Client: What chemical problem does this site on the DUF1616 domain-containing protein, from unclassified Chloroflexota, pose?

Consultant: A binder must pair with the backbone of an exposed strand, cover aromatic and aliphatic side chains, and accommodate nearby charges of both signs. Every structure and binding outcome here is a prediction, with nothing measured.

Client: The target is: MGERFTEFYILGPQGKAEYYPGVLMVGQEGKVILGIVNREQEETSYRVEVEIAAEKVKLKVGDEERDTVEVELAPEEKWEREVGFVPQKVGKEQKVEFLLYKGVITEPYLKLHLWVDVE

The starting minibinder is: MKKVKIKNIDDAKFLSEEIKKRVKEFKEKRGSFPYPIAVNRDNNIYTFEFEEDGSIIITIKKK

The two are predicted to dock like this:
Amino acid sequence: MGERFTEFYILGPQGKAEYYPGVLMVGQEGKVILGIVNREQEETSYRVEVEIAAEKVKLKVGDEERDTVEVELAPEEKWEREVGFVPQKVGKEQKVEFLLYKGVITEPYLKLHLWVDVE
Amino acid sequence: MKKVKIKNIDDAKFLSEEIKKRVKEFKEKRGSFPYPIAVNRDNNIYTFEFEEDGSIIITIKKK
């Protein structure tokens, strides 16, 4: 019986820690691979939201746009999917935040971010 | 909230060998930065982020 933990990561579109979106145009989709691994030793519900420059935006998963991505993972299960986001405003050094929530918790459990320039 | 910086994951005595192995394995396979892991222990949440020089920032938050 090990410790209880959750892993949360982002990868570039080719499944490696490289080639992250760095420069986008307004309306251009940025794509990353987002991953969650449930090591909490119990069935765990996760939710993911994305903010750009502190404003919530929709996530693109497959051909669907959603306000949040919800996933339930069995112990030791990994979820890894391509996720898109679309910047709405021009500006340099915009923070793209990926917010992970666990269960019924209303504050982010884990956060990740990228910096993008939007033209 | 507290932040602690260490040079090497092996210097984190409060982490199990399972977590240390998992972190090293992920870093070698994926090269992800930052790479947060949230560990629930004793009413705290520990998160880990890697610096470019190989050091690790550990953030300790009360649940």
């Amino acid at each position: 019986m090990g410790e209880r933990f959750t892993e949360f990561y982002i990868l570039g579109p080719q499944g490696k820690a490289e080639y992250y979106p760095g420069v986008l145009m307004v309306g251009q989709e940025g794509k990353v691979i987002l991953g969650i691994v449930n090591r909490e030793q119990e069935e765990t519900s996760y939710r993911v939201e994305v903010e750009i420059a502190a404003e919530k935006v929709k996530l693109k998963v497959g051909d669907e746009e959603r306000d949040t991505v919800e996933v339930e993972l069995a112990p030791e299960e990994k979820w890894e999917r391509e996720v898109g986001f679309v910047p709405q405003k021009v500006g340099k050094e915009q923070k793209v935040e990926f917010l992970l929530y666990k269960g019924v918790i209303t504050e982010p459990y884990l956060k990740l971010h990228l910096w993008v320039d939007v033209e | 909230m507290k932040k602690v910086k260490i040079k090497n994951i092996d210097d984190a005595k409060f982490l199990s060998e399972e977590i240390k192995k998992r972190v090293k394995e992920f870093k070698e396979k994926r090269g992800s930065f930052p790479y947060p892991i949230a560990v629930n222990r004793d009413n705290n949440i520990y998160t880990f982020e890697f610096e470019e020089d190989g050091s690790i920032i550990i953030t300790i938050k009360k649940k």

How do they meet?

Consultant: The binder's second strand runs along target Arg4 to Phe8, while its helix lies across target Phe5 and Tyr9. Swaps are always in the binder, and each variant is compared with the working design, the best so far.

Client: What does Glu18Arg + Arg22Lys + Asn40Tyr do?

Consultant: It ranks worse in the predictions, with no reliable placement. Arg22 originally forms a salt bridge with target Glu7, and Asn40 hydrogen-bonds to target Arg4 and Tyr109. Disturbing either might matter, but the swaps cannot be separated.

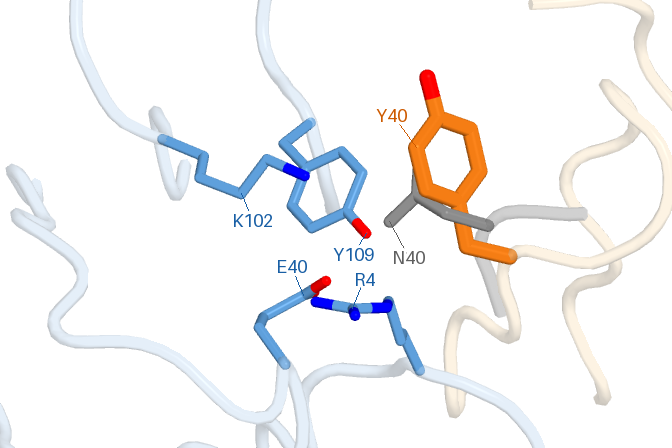
Asn40Tyr near target Arg4 and Tyr109, with the old side chain gray, the new one orange and target residues blue. The close-ups each come from a single predicted structure, whose polar contacts are dashed; the discussion ignores those that don't recur across predictions.

Client: And Glu18Gln + Pro34Ala + Ile37Leu?

Consultant: Computed binding goes down, and the binding position is uncertain. Glu18 and Pro34 only graze the target beforehand, while Ile37 rests on target Phe5. These contacts don't identify a cause.

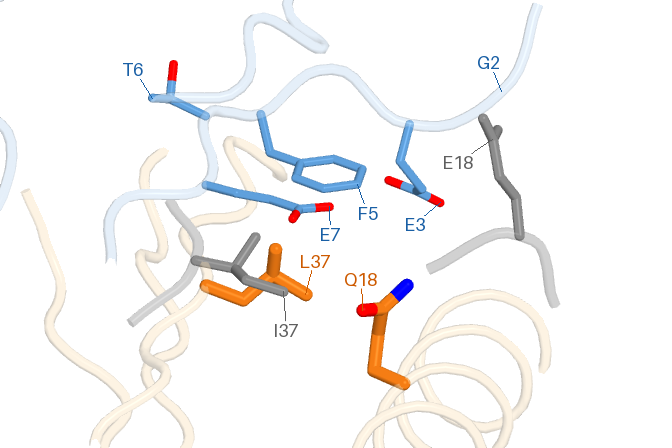
Ile37Leu and Glu18Gln near target Glu3, Phe5 and Glu7.

Client: What about Asn40Met alone?

Consultant: Predicted binding is about level, so the starting design stays. Methionine trades asparagine's hydrogen bonds for nonpolar contact with target Tyr109 and Leu110. The binder slides, and Ala38 pairs with target Phe8 instead of Thr6. Gains and losses seem to cancel.

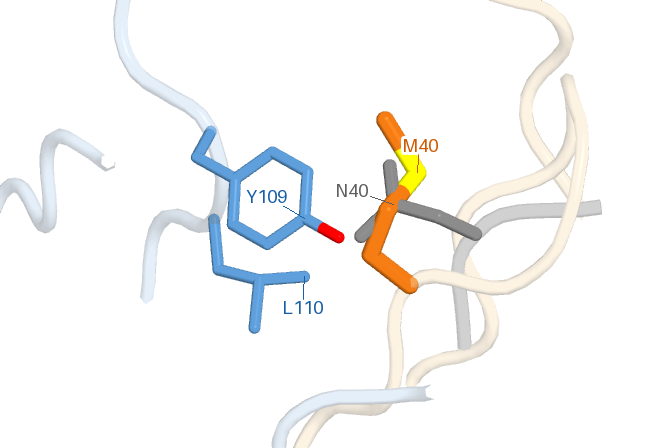
Asn40Met beside target Tyr109 and Leu110, with the old binder overlaid on the new pose.

Client: How does Ile45Ala fare?

Consultant: It is a far better predicted binder and becomes the working design. Isoleucine, on the third strand, presses against target Tyr109; alanine just brushes Tyr109 and Leu110. The binder shifts, bringing Phe26 onto target Leu11 and Phe33 onto target Ala17 and Tyr20. Removing bulk probably lets it settle more favorably.

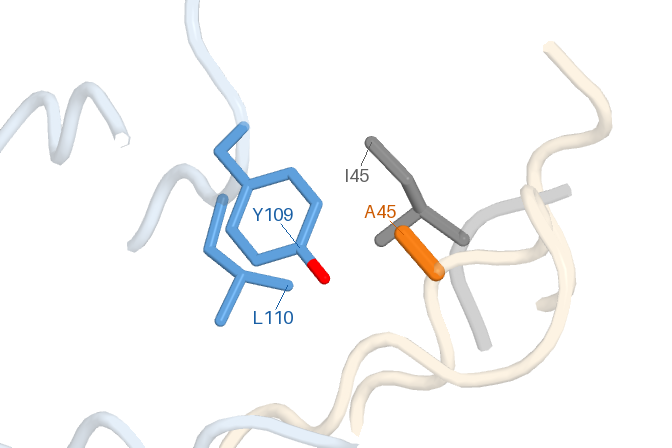
Ile45Ala beside target Tyr109 and Leu110, with the old binder overlaid on the new pose.

Client: What happens with Glu18Trp?

Consultant: Computed binding goes down sharply, leaving no trustworthy pose. This helix glutamate lies against target Phe5, near the like charge of target Glu3. Tryptophan removes that charge, but its large ring may not fit.

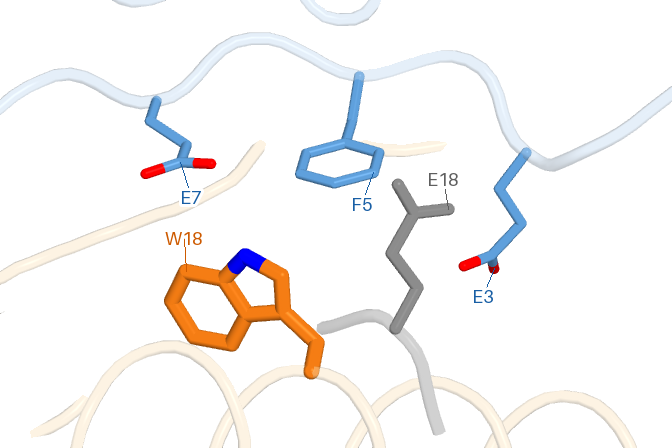
Glu18Trp overlaid on the earlier pose, near target Glu3, Phe5 and Glu7.

Client: And Arg22Ala + Pro36Ile + Lys63Val?

Consultant: This ranks far better in the predictions, and all three swaps join the working design. Ala22 keeps contact with target Phe5 while removing a positive charge near target Arg39. Ile36 retains the backbone bond to target Ile10 and adds packing against Ile10, Leu112 and His113; isoleucine also generally suits strands better than proline. Val63 makes glancing contact with target Pro108 and Tyr109, where lysine had no steady partner. Any of them could contribute.

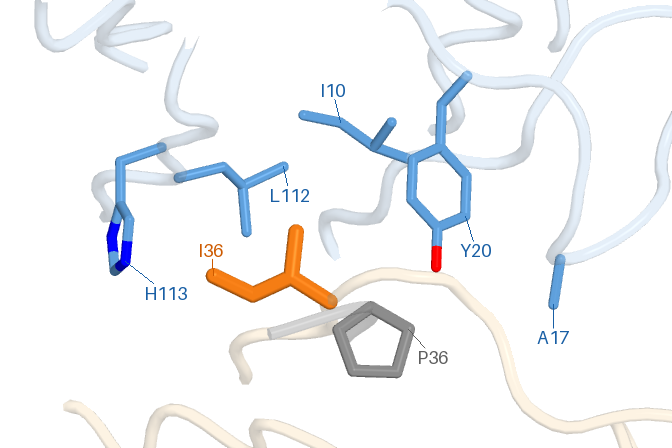
Pro36Ile beside target Ile10, Leu112 and His113.

Client: What does Glu18Ala do?

Consultant: It is a much poorer predicted binder. Glu18 now nestles against target Gly2 and Glu3 and hydrogen-bonds to the latter's backbone. Alanine keeps none of this, suggesting those contacts outweigh the repulsion between glutamates.

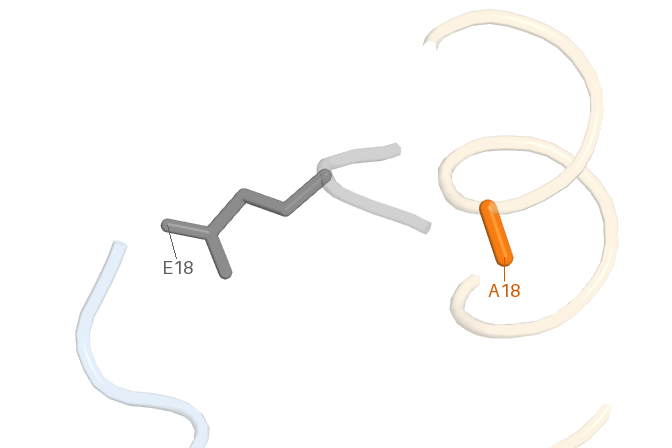
Glu18Ala, with the old binder overlaid on the new pose and no target residue close enough to draw.

Client: How about Ser16Arg?

Consultant: Computed binding goes down a long way. Serine's hydrogen bond to target Glu3 becomes a salt bridge. That sounds favorable, so the contacts don't explain the loss.

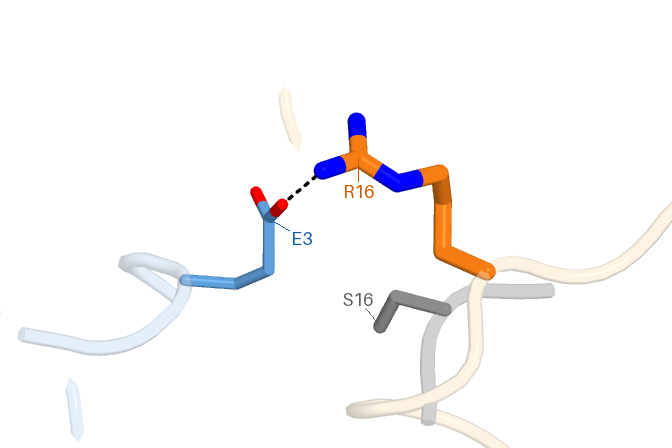
Ser16Arg beside target Glu3.

Client: And Ser16Asp?

Consultant: The prediction ranks it far worse. Aspartate replaces the hydrogen bond with a negative charge beside target Glu3. Since both charges lose, this loop position may need a small, neutral hydrogen-bond donor.

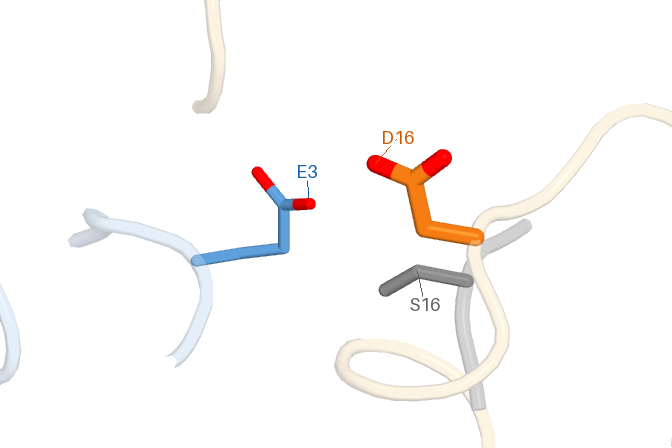
Ser16Asp beside target Glu3.

Client: What of Tyr35Phe + Arg41Glu + Glu49Leu?

Consultant: Together they make a much poorer predicted binder. Tyr35 pairs with target Ile10 and touches Tyr20 and Leu114, but phenylalanine holds no steady contact. Glu41 turns a salt bridge with target Glu3 into a like-charge encounter, and Leu49 loses the hydrogen bond to target His113. Each is a plausible cost.

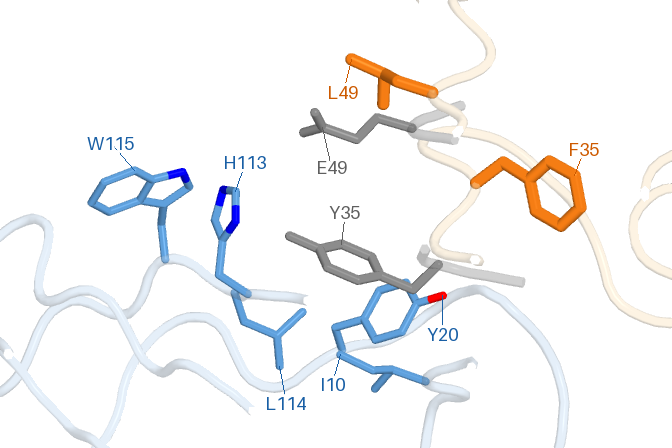
Tyr35Phe and Glu49Leu near target Ile10, Tyr20, His113 and Leu114.

Client: And Ile36Tyr + Ile37Trp + Ala38Leu?

Consultant: Computed binding goes down steeply, with no dependable docking. In the working design, this stretch bonds to the backbone of target Phe8 and Ile10 and covers target Tyr9, Leu110 and Leu112. Enlarging all three side chains may crowd the strands apart.

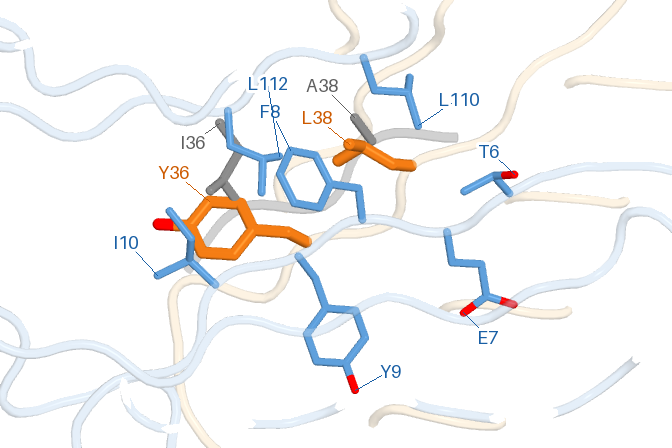
Ile36Tyr and Ala38Leu overlaid on the earlier pose, near target Phe8, Ile10, Leu110 and Leu112.

Client: What does Phe33Glu + Asn40His + Ala45Leu give?

Consultant: A far poorer predicted binder, in a shifted position. Glu33 replaces a faint touch on target Ala17 with a backbone hydrogen bond to target Tyr20. His40 still bonds to target Tyr109 but lacks asparagine's pairing with target Thr6. Leu45 restores bulk against Tyr109, which fits a preference for a small residue there without isolating it.

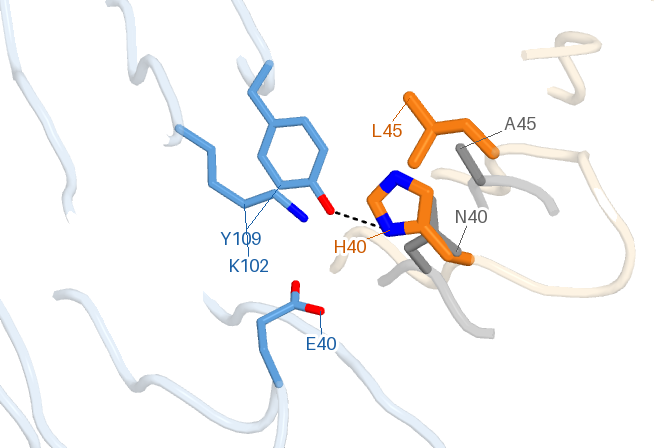
Asn40His and Ala45Leu near target Tyr109, with the old binder overlaid on the new pose.

Client: How does Arg30His do?

Consultant: It ranks much worse in the predictions. Arginine reaches from the helix to hydrogen-bond with target Tyr9 and form a salt bridge with target Glu80, despite target Lys78 nearby. Shorter, mostly neutral histidine contacts target Leu11 and Ala17 instead, and Tyr35 loses its pairing with target Ile10. Reach and charge both appear useful.

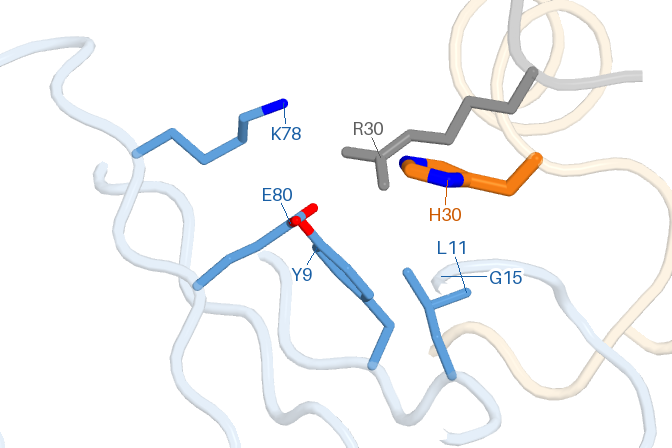
Arg30His near target Tyr9, Leu11, Lys78 and Glu80.

Client: What about Glu49Leu by itself?

Consultant: Computed binding goes down markedly. Leucine cannot accept glutamate's hydrogen bond from target His113 and finds no lasting substitute. This swap alone is therefore costly, probably through losing that bond.

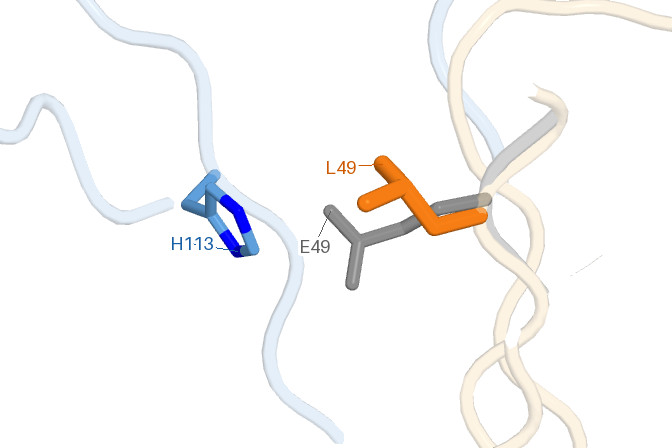
Glu49Leu beside target His113.

Client: And Pro34Asn?

Consultant: That is a far poorer predicted binder. Proline skims target Tyr9, Ile10 and Leu11, whereas asparagine skims target Ala17 and Tyr20. Meanwhile Arg30 and Tyr35 lose their bonds to target Tyr9 and Ile10, respectively. Proline's rigidity may hold this loop so that its neighbors can engage.

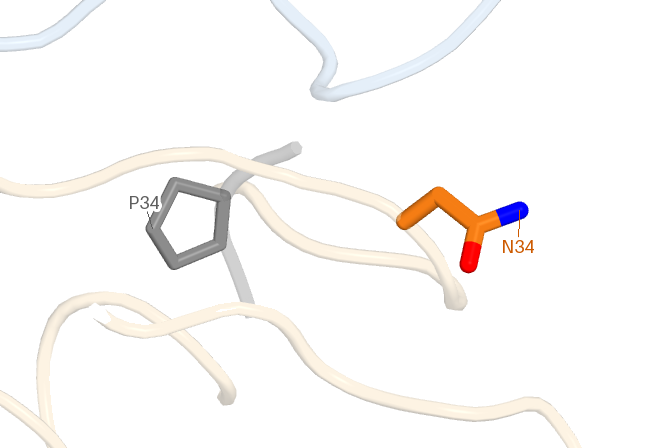
Pro34Asn, with the old binder overlaid on the new pose and no target residue near enough to show.

Client: What happens with Phe26Trp + Tyr35Leu + Asn40Asp?

Consultant: The prediction ranks it far worse and cannot place it with confidence. The swaps enlarge the ring covering target Tyr9 and Leu11, remove the ring beside target Tyr20, and eliminate a side-chain hydrogen-bond donor near the backbone of target Tyr109. Their separate effects are unknown.

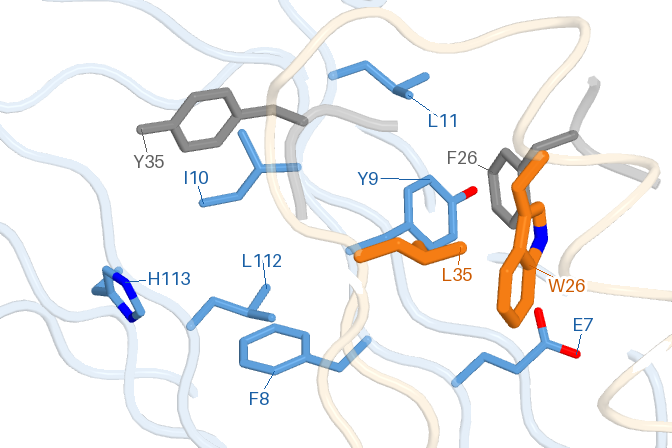
Tyr35Leu and Phe26Trp overlaid on the earlier pose, near target Tyr9, Ile10 and Leu11.

Client: And Ile19Ala + Ala22Pro + Arg30Ala?

Consultant: Computed binding goes down heavily, and no convincing arrangement emerges. Ile19 and Ala22 normally cover target Phe5. Ala19 offers less surface, proline tends to break helices, and Ala30 cannot form the salt bridge to target Glu80. All three could hurt.

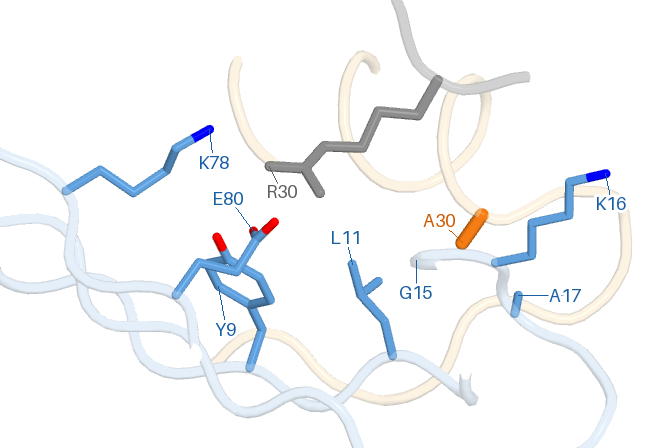
Arg30Ala overlaid on the earlier pose, near target Tyr9, Lys78 and Glu80.

Client: Which design comes out best?

Consultant: The one carrying Arg22Ala + Pro36Ile + Ile45Ala + Lys63Val. It is a far better predicted binder than the start, with a confidently modelled interface.

Its sequence is: MKKVKIKNIDDAKFLSEEIKKAVKEFKEKRGSFPYIIAVNRDNNAYTFEFEEDGSIIITIKKV

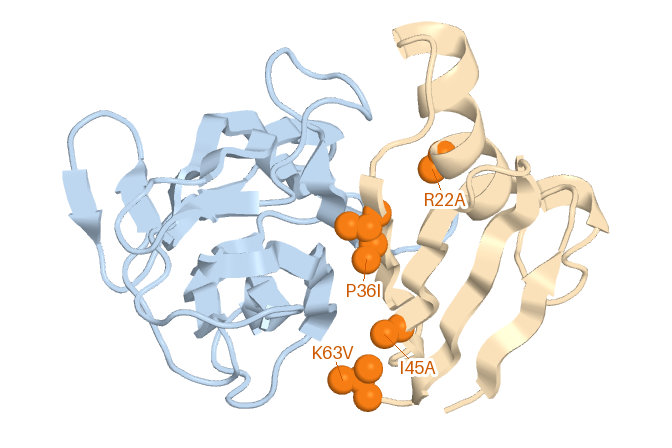
The final complex, with the target pale blue, the binder pale orange and side chains that differ from the start as orange spheres.

Client: So what does this target want from a binder?

Consultant: The predictions favor a strand whose positions 35, 36, 38 and 40 pair with target Ile10, Phe8 and Thr6. Nonpolar side chains cover the surface around it: binder Ile19, Ala22 and Val39 on target Phe5, binder Phe26 and Ile37 on target Tyr9, and binder Tyr35 and Ile36 on target Ile10. Support for these comes from contacts and combined swaps.

Single swaps favor a small residue at binder position 45, proline at 34, serine at 16, glutamates at 18 and 49, and arginine at 30. Binder Arg41 adds a salt bridge to target Glu3, though it is never varied alone.

The predictions argue against bulk at 45, charge at 16, enlarging 36 to 38 together, and replacing the polar contacts at 18, 30 and 49, even where a like charge sits nearby.